The target is the bacterial UPF0235 protein D0433_08540: MSGKYIAVYVHPRARQRRIALRGENRYEVWVPEAPADGAANKAVQRLLAEALTVAPSRLALIRGHTSRKKVFQLMSA

The starting binder is a nanobody (VHH): QVQLQESGGGLVQPGGSLRLSCSASGSIASINRLGWYRQALGKQRELVANILKSGIEIYIDSVKGRFTISRDNAKNMVYLQMNSLKPEDTAVYFCNAARRGPGPWGGTDNYWGQGTQVTVSS

Modelled complex:
């Protein structure tokens, strides 16, 4: 996989759970969870992990904890 | 180990439809990500669509709304319904199965079919 970093644009409070691939390391994600309490961040991590077929623990949110524009780092197994 | 074989390609006019099939030699029920990729002449292979074990479908923008990926675990089949075909969809289409790996561009435990040609021309 080129690059360790994955850019994600997030739509919280969405009507349905969705993920779209916008580029090699770029995703757009829709989750029903609200942005409060980190619920949306956890939902995004889980959905991204499923799309990448990796354990959620391999994805660390490193930028954008309170922003719709997030960056995850894919950790070594 | 899973062996994959594509079928259903062919020549079709713009606006037409094709249904691609991918037969697997073993159970696909446990496969985390199934997909269709395509390679046009002189270009690199690109993702078309994935279907995850959870049932979530992922499409590239150029095919969204026109193509539909599906799976039949009982028959060990993966399908790609291709509607409103355009000349730009001309390519060899490959079926892919991935048990794990870092996304649609790579990983380990990937299995590929031999490909089926789709040609969209008047």
């Amino acid at each position: 996989m080129s690059g360790k970093y994955i850019a994600v644009y997030v739509h919280p409070r969405a009507r349905q759970r969705r993920i779209a691939l916008r580029g090699e390391n770029r995703y757009e994600v829709w989750v029903p969870e609200a942005p409060a309490d980190g619920a949306a961040n956890k939902a995004v991590q889980r959905l991204l992990a499923e799309a990448l077929t990796v354990a959620p623990s391999r994805l660390a949110l490193i930028r954008g904890h309170t922003s719709r524009k997030k960056v995850f780092q894919l950790m070594s197994a | 180990q899973v062996q994959l074989q594509e079928s259903g390609g062919g020549l079709v006019q713009p606006g037409g439809s094709l249904r691609l099939s991918c037969s697997a030699s073993g159970s696909i029920a446990s496969i985390n990500r199934l997909g269709w990729y395509r390679q046009a002449l002189g270009k690199q292979r690109e993702l078309v669509a994935n279907i995850l074990k959870s049932g979530i479908e992922i499409y590239i923008d150029s095919v969204k709304g026109r193509f539909t990926i599906s799976r039949d675990n009982a028959k060990n089949m993966v399908y790609l319904q291709m509607n409103s075909l355009k000349p730009e969809d001309t390519a060899v289409y490959f079926c892919n199965a991935a048990r794990r790996g870092p996304g649609p561009w790579g990983g380990t435990d990937n299995y590929w079919g031999q490909g089926t040609q789709v040609t969209v021309s008047s």

The site takes in the target's helical Glu50, Ala51 and Leu52, the loop Thr53 to Ala55, and helical Ser57 and Arg58. Strand residues Arg18, Ile19, Leu21 and Arg22 and the C-terminal tail also contribute. Numbering is sequential along each chain and follows no antibody scheme. All structures and outcomes here are computed, and none has been measured in a lab. Each design is compared with its parent, the best design so far.

What does Ala29Ser/Gly101Ala do to the starting nanobody? These positions lie in the binding loops CDR1 and CDR3, and their original contacts are unknown because the start cannot be placed reliably on the target.

Prediction: The modelled interaction gets much stronger, and this design becomes the parent. Neither new residue touches the target consistently, so contacts do not explain the gain. Replacing glycine may stiffen CDR3, but either substitution could be responsible.

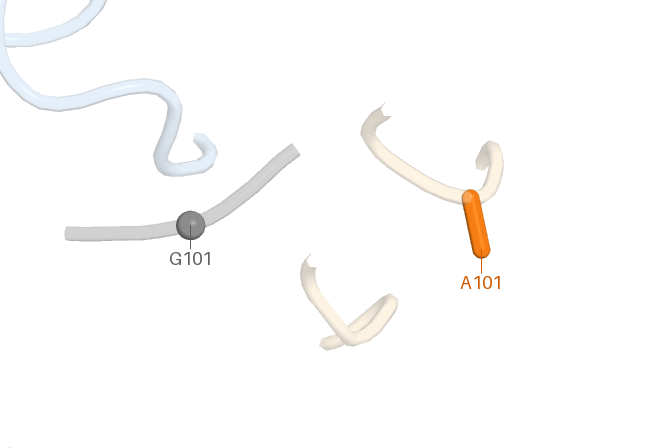
The binder's Gly101Ala is shown with the old side chain gray and the new one orange; target residues, blue in close-ups, are too distant to appear here. Here and below, any dashes link polar atoms that lie close in one sampled model; the text goes by what most predictions agree on, which may be fewer bonds.

In CDR1, Asn32 rests against target Thr53, while Arg33 hydrogen-bonds to that threonine and to the backbone of target Ala51 and Leu52. How does Asn32Thr/Arg33Asn fare?

Prediction: Predicted affinity falls, and the parent stays. Thr32 still meets target Thr53, but Asn33 bonds only to the backbone of target Glu50 and Ala51. Asparagine may lack the reach of arginine, though the two substitutions cannot be separated.

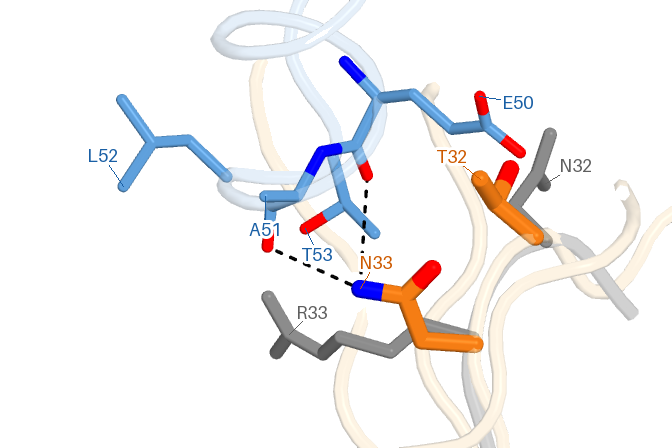
Asn32Thr/Arg33Asn is shown with target Glu50, Ala51, Leu52 and Thr53.

What follows from Gly103Leu/Pro104Tyr in CDR3, where Gly103 grazes target Ala55 and the backbone of Pro104 hydrogen-bonds to target Ser57?

Prediction: Predicted binding is far weaker, and the pair is dropped. The binder no longer has a dependable position on the target. Two bulky side chains may crowd the interface or reshape the loop.

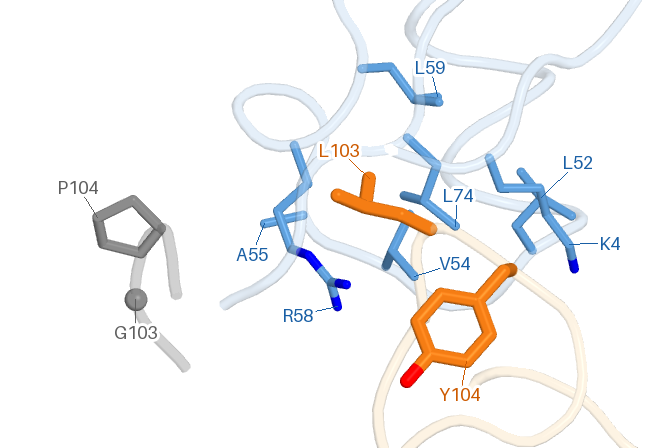
Gly103Leu/Pro104Tyr appears among target residues including Val54, Ala55, Arg58 and Leu59.

Tyr59 in CDR2 only brushes target Leu21. Does Tyr59Ile make a difference?

Prediction: It is predicted to strengthen binding and joins Ala29Ser/Gly101Ala in the parent. Ile59 has no consistent target contact, so the effect may be indirect, perhaps through the way a smaller, branched side chain settles CDR2.

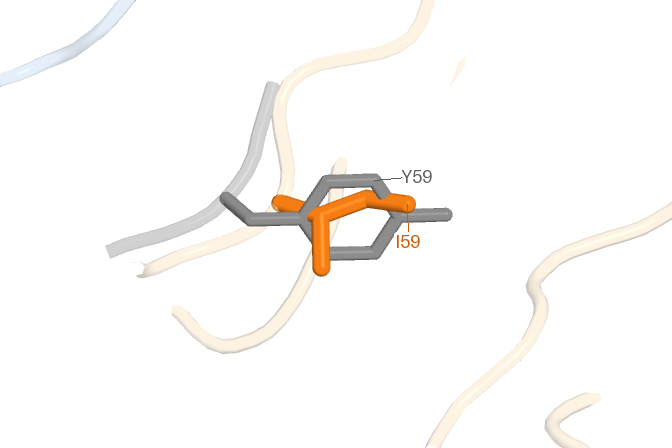
Tyr59Ile is shown with no target residue near enough to draw.

Ser54 in CDR2 hydrogen-bonds to target Glu50 through both backbone and side chain, and Arg100 in CDR3 lies along target Thr53, Val54 and Ala55. What happens with Ser54Phe/Arg100Lys?

Prediction: Predicted affinity falls sharply, leaving no reliable complex, and the parent is kept. Phenylalanine has no hydroxyl to offer the glutamate, and lysine keeps arginine's charge but not its broad, flat tip. Either loss could matter.

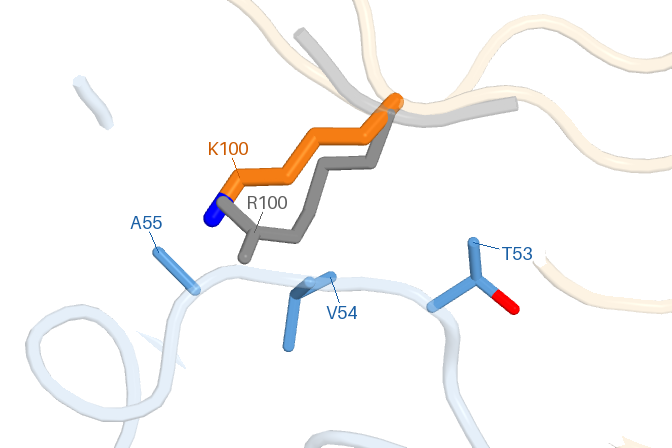
Arg100Lys is shown beside target Thr53, Val54 and Ala55.

How does Arg33Ser/Ile58Val compare? In this parent, Arg33 hydrogen-bonds to target Thr53 and the backbone of target Ala51, while Ile58 in CDR2 nestles against target Ile19 and Ala51.

Prediction: The modelled interaction gets much weaker, with no trustworthy placement, so neither substitution is retained. Both shorten a side chain, which plausibly puts the hydrogen bonds out of reach, loosens the hydrophobic contact, or both.

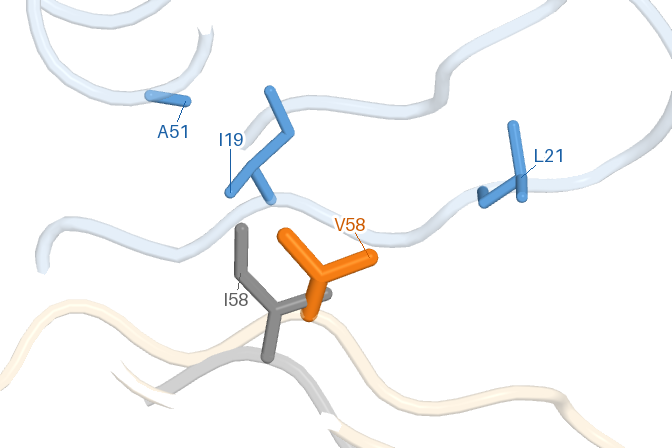
Ile58Val appears with target Ile19, Leu21 and Ala51.

What is the effect of Arg100Tyr/Gly103Arg? The CDR3 arginine covers target Thr53 to Ala55, and the glycine just reaches target Ala55.

Prediction: The pair is predicted to weaken binding and is set aside. Tyr100 contacts target Val54 and Ala55 but not Thr53, and Arg103 finds no steady partner. Binder Pro104 also loses its bond to target Ser57, and binder Trp105 leaves target Arg58, suggesting that the loop shifts.

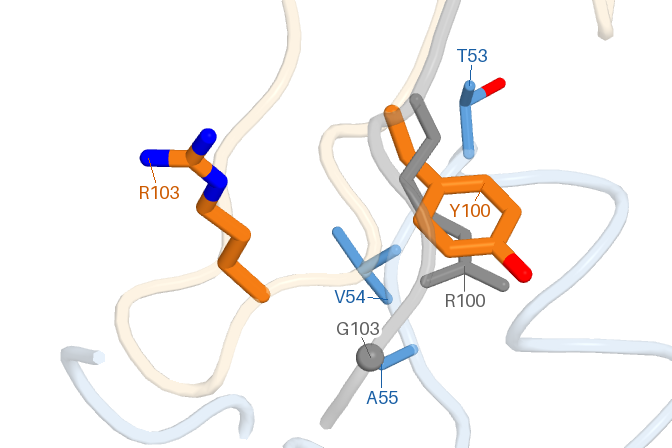
Arg100Tyr/Gly103Arg is drawn with target Thr53, Val54 and Ala55.

Binder Asn32 sits against target Thr53. What does the hydrophobic substitution Asn32Ile do on its own?

Prediction: Predicted binding is much weaker, and asparagine stays. Ile32 still touches target Thr53, while binder Gly106 and Thr108 gain hydrogen bonds to the backbone of target Ala55 and Leu52, respectively. These contacts do not account for the loss. Isoleucine and the earlier threonine both branch close to the backbone, which may suit CDR1 poorly here.

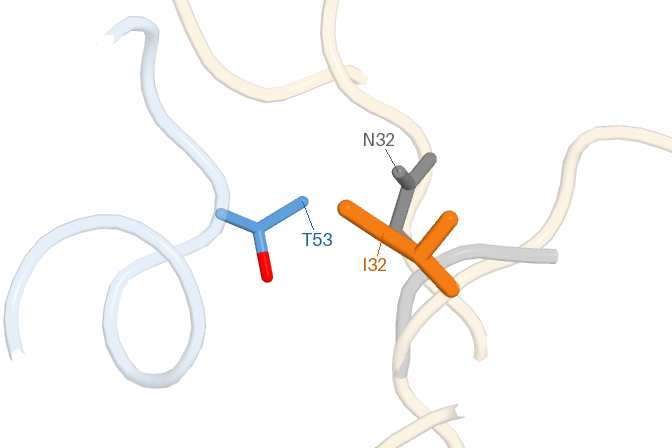
Asn32Ile is shown next to target Thr53.

Pro104Asp puts a negative charge in CDR3, where the proline's backbone hydrogen-bonds to target Ser57. How does the complex respond?

Prediction: Predicted affinity is about the same, so the parent stands. Asp104 makes the same bond, probably because a backbone carbonyl is available whatever the side chain.

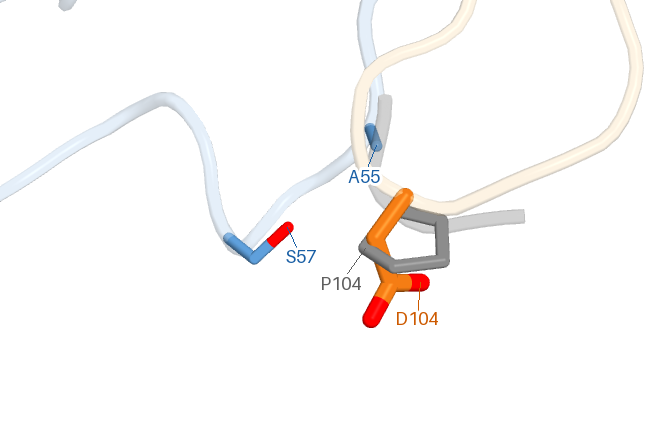
Pro104Asp appears with target Ala55 and Ser57.

Thr108 in CDR3 leans on target Thr53 and hydrogen-bonds to its backbone. What comes of Thr108Ala?

Prediction: The modelled interaction is essentially unchanged, and the substitution is not adopted. Ala108 still touches target Thr53 and now bonds to it backbone to backbone, as binder Gly106 newly does with target Ala55. These bonds may make up for the missing hydroxyl.

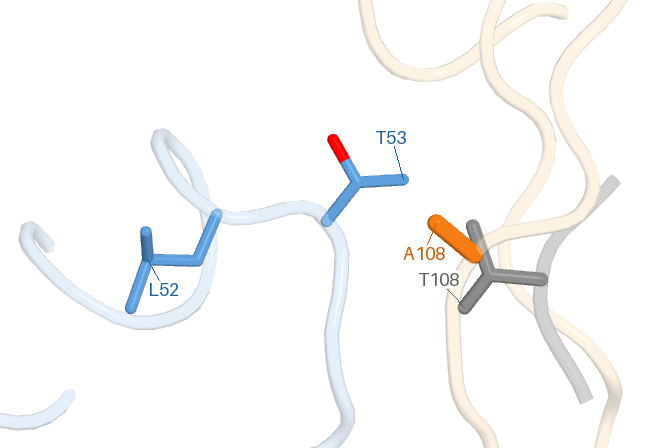
Thr108Ala is drawn beside target Leu52 and Thr53.

What about Ala98Glu, which replaces a CDR3 methyl group lying against target Thr53 with a longer, acidic side chain?

Prediction: Predicted affinity falls, and alanine is kept. Glu98 touches and hydrogen-bonds to target Thr53, but binder Arg33 trades its own bond there for simple contact. Binder Asn32 loses touch with that threonine, and Pro104 loses its bond to target Ser57. The glutamate seems to gain its bond by displacing its neighbours.

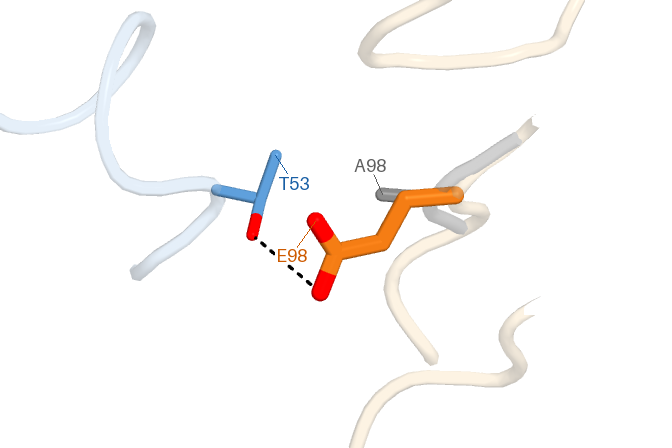
Ala98Glu is shown with target Thr53.

How does the hydrophobic substitution Pro104Leu fare, at the CDR3 position whose backbone bonds to target Ser57?

Prediction: Predicted binding holds level, and the parent remains. Leu104 preserves the backbone bond. As with aspartate, the side chain appears to contribute little.

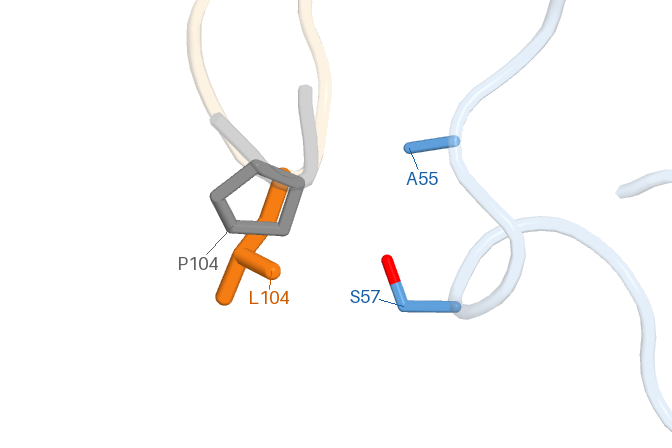
Pro104Leu is drawn near target Ala55 and Ser57.

Pro104Thr replaces the same proline, bonded to target Ser57, with a small, branched polar residue. What is the result?

Prediction: There is no clear change in predicted affinity, and proline stays. Thr104 only skims target Ala55, Ser57 and Arg58, so the backbone bond itself looks dispensable. This tolerance suggests that Gly103Leu/Pro104Tyr suffers from losing the glycine or from tyrosine's particular bulk.

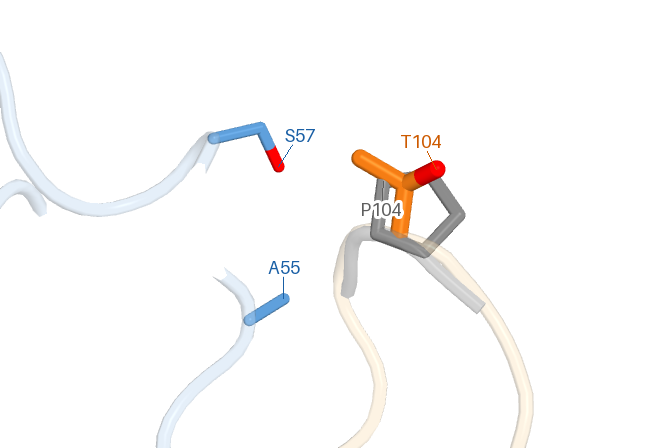
Pro104Thr is shown alongside target Ala55 and Ser57.

Binder Asn32 contacts target Thr53, and the binder's own Leu52, in CDR2, presses on target Glu50 and Ala51. What does Asn32Gly/Leu52Phe do?

Prediction: It is predicted to weaken binding greatly, gives no settled arrangement on the target, and is discarded. Glycine may loosen CDR1, or the aromatic ring may be too large to fit against the helix.

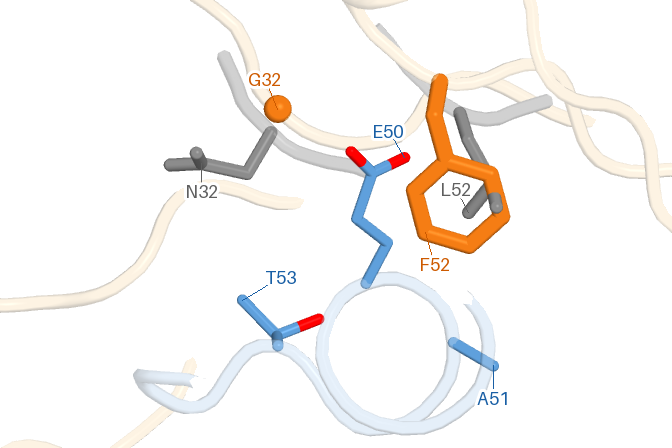
Asn32Gly/Leu52Phe appears with target Glu50, Ala51 and Thr53.

What if Leu52Ala/Arg100Ser trims the binder side chains that cover target Glu50 and Ala51 and target Thr53 to Ala55, respectively?

Prediction: Predicted affinity falls steeply, and the parent is unchanged. The binder's placement becomes uncertain, probably because the short side chains give up packing surface. Each substitution's share is unknown.

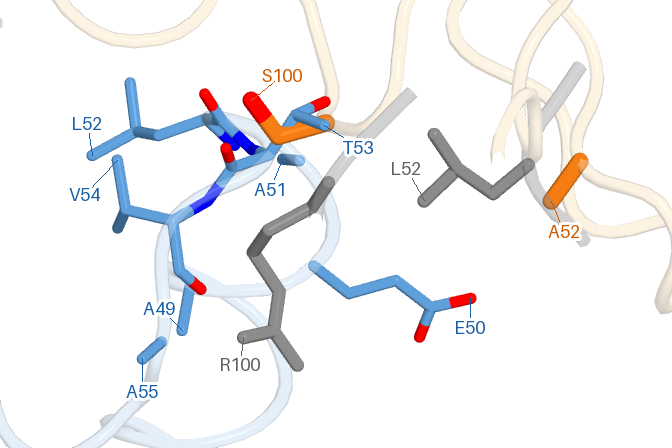
Leu52Ala/Arg100Ser is shown with target residues Ala49 to Ala55.

Binder Arg33 hydrogen-bonds to target Ala51 and Thr53, while binder Thr108 touches that same threonine and bonds to its backbone. How does Arg33Met/Thr108Ser turn out?

Prediction: The modelled interaction gets far weaker, with no credible complex, and the pair is rejected. Since position 108 tolerates alanine, suspicion falls on Met33, whose side chain is long but cannot donate hydrogen bonds. The pairing leaves this unproven.

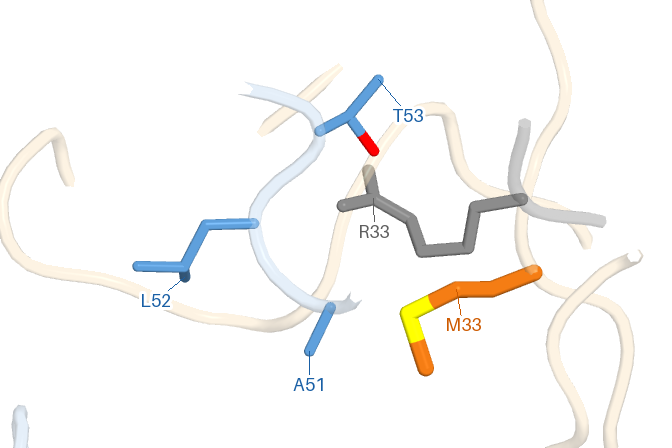
Arg33Met is drawn with target Ala51, Leu52 and Thr53.

Lys53 in CDR2 makes only glancing contact with target Glu50. What is the effect of Lys53Pro?

Prediction: Predicted binding is weaker, so lysine stays. Pro53 does sit against target Glu50, but it removes a positive charge near that acid and constrains the backbone beside binder Ser54. Either could outweigh the added contact.

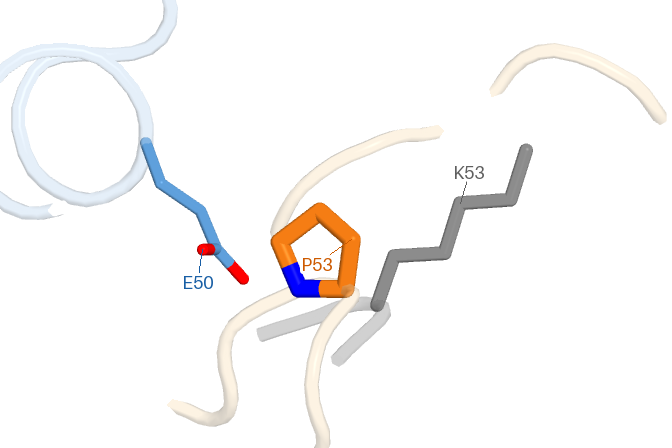
Lys53Pro is shown beside target Glu50.

The best design overall is Ala29Ser/Tyr59Ile/Gly101Ala, with a confidently modelled interface and much stronger predicted binding than the start: QVQLQESGGGLVQPGGSLRLSCSASGSISSINRLGWYRQALGKQRELVANILKSGIEIIIDSVKGRFTISRDNAKNMVYLQMNSLKPEDTAVYFCNAARRAPGPWGGTDNYWGQGTQVTVSS

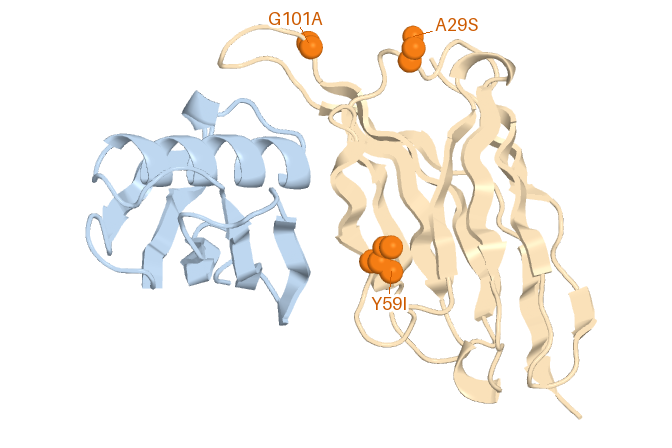
The whole complex shows the target in pale blue and the binder in pale orange, with the side chains of Ser29, Ile59 and Ala101 as orange spheres.

The predictions favor a binder that surrounds target Thr53 and grips the adjoining helix. Around the threonine, they prefer asparagine at binder position 32, a small side chain at 98, a long hydrogen-bond donor at 33 and arginine lying along the target loop at 100. Against target Glu50 and Ala51, they favor the binder's aliphatic Leu52 and Ile58, a small hydroxyl at 54 and lysine over proline at 53. The evidence for 33, 52, 54, 58 and 100 comes only from paired substitutions. Binder Trp105 also rests on target Arg58, Ser76 and Ala77, framework Asp61 forms a salt bridge with target Arg22, and framework Lys64 lies near the like charge of target Arg18, but none of these is tested.

Binder position 104 accepts aspartate, leucine or threonine, and 108 accepts alanine, all without predicted gain. The gains come from substitutions that make no steady target contact. The predictions therefore favor keeping those and preserving the central contacts, while avoiding isoleucine at 32, glutamate at 98, proline at 53 and, less certainly, bulk in place of Gly103.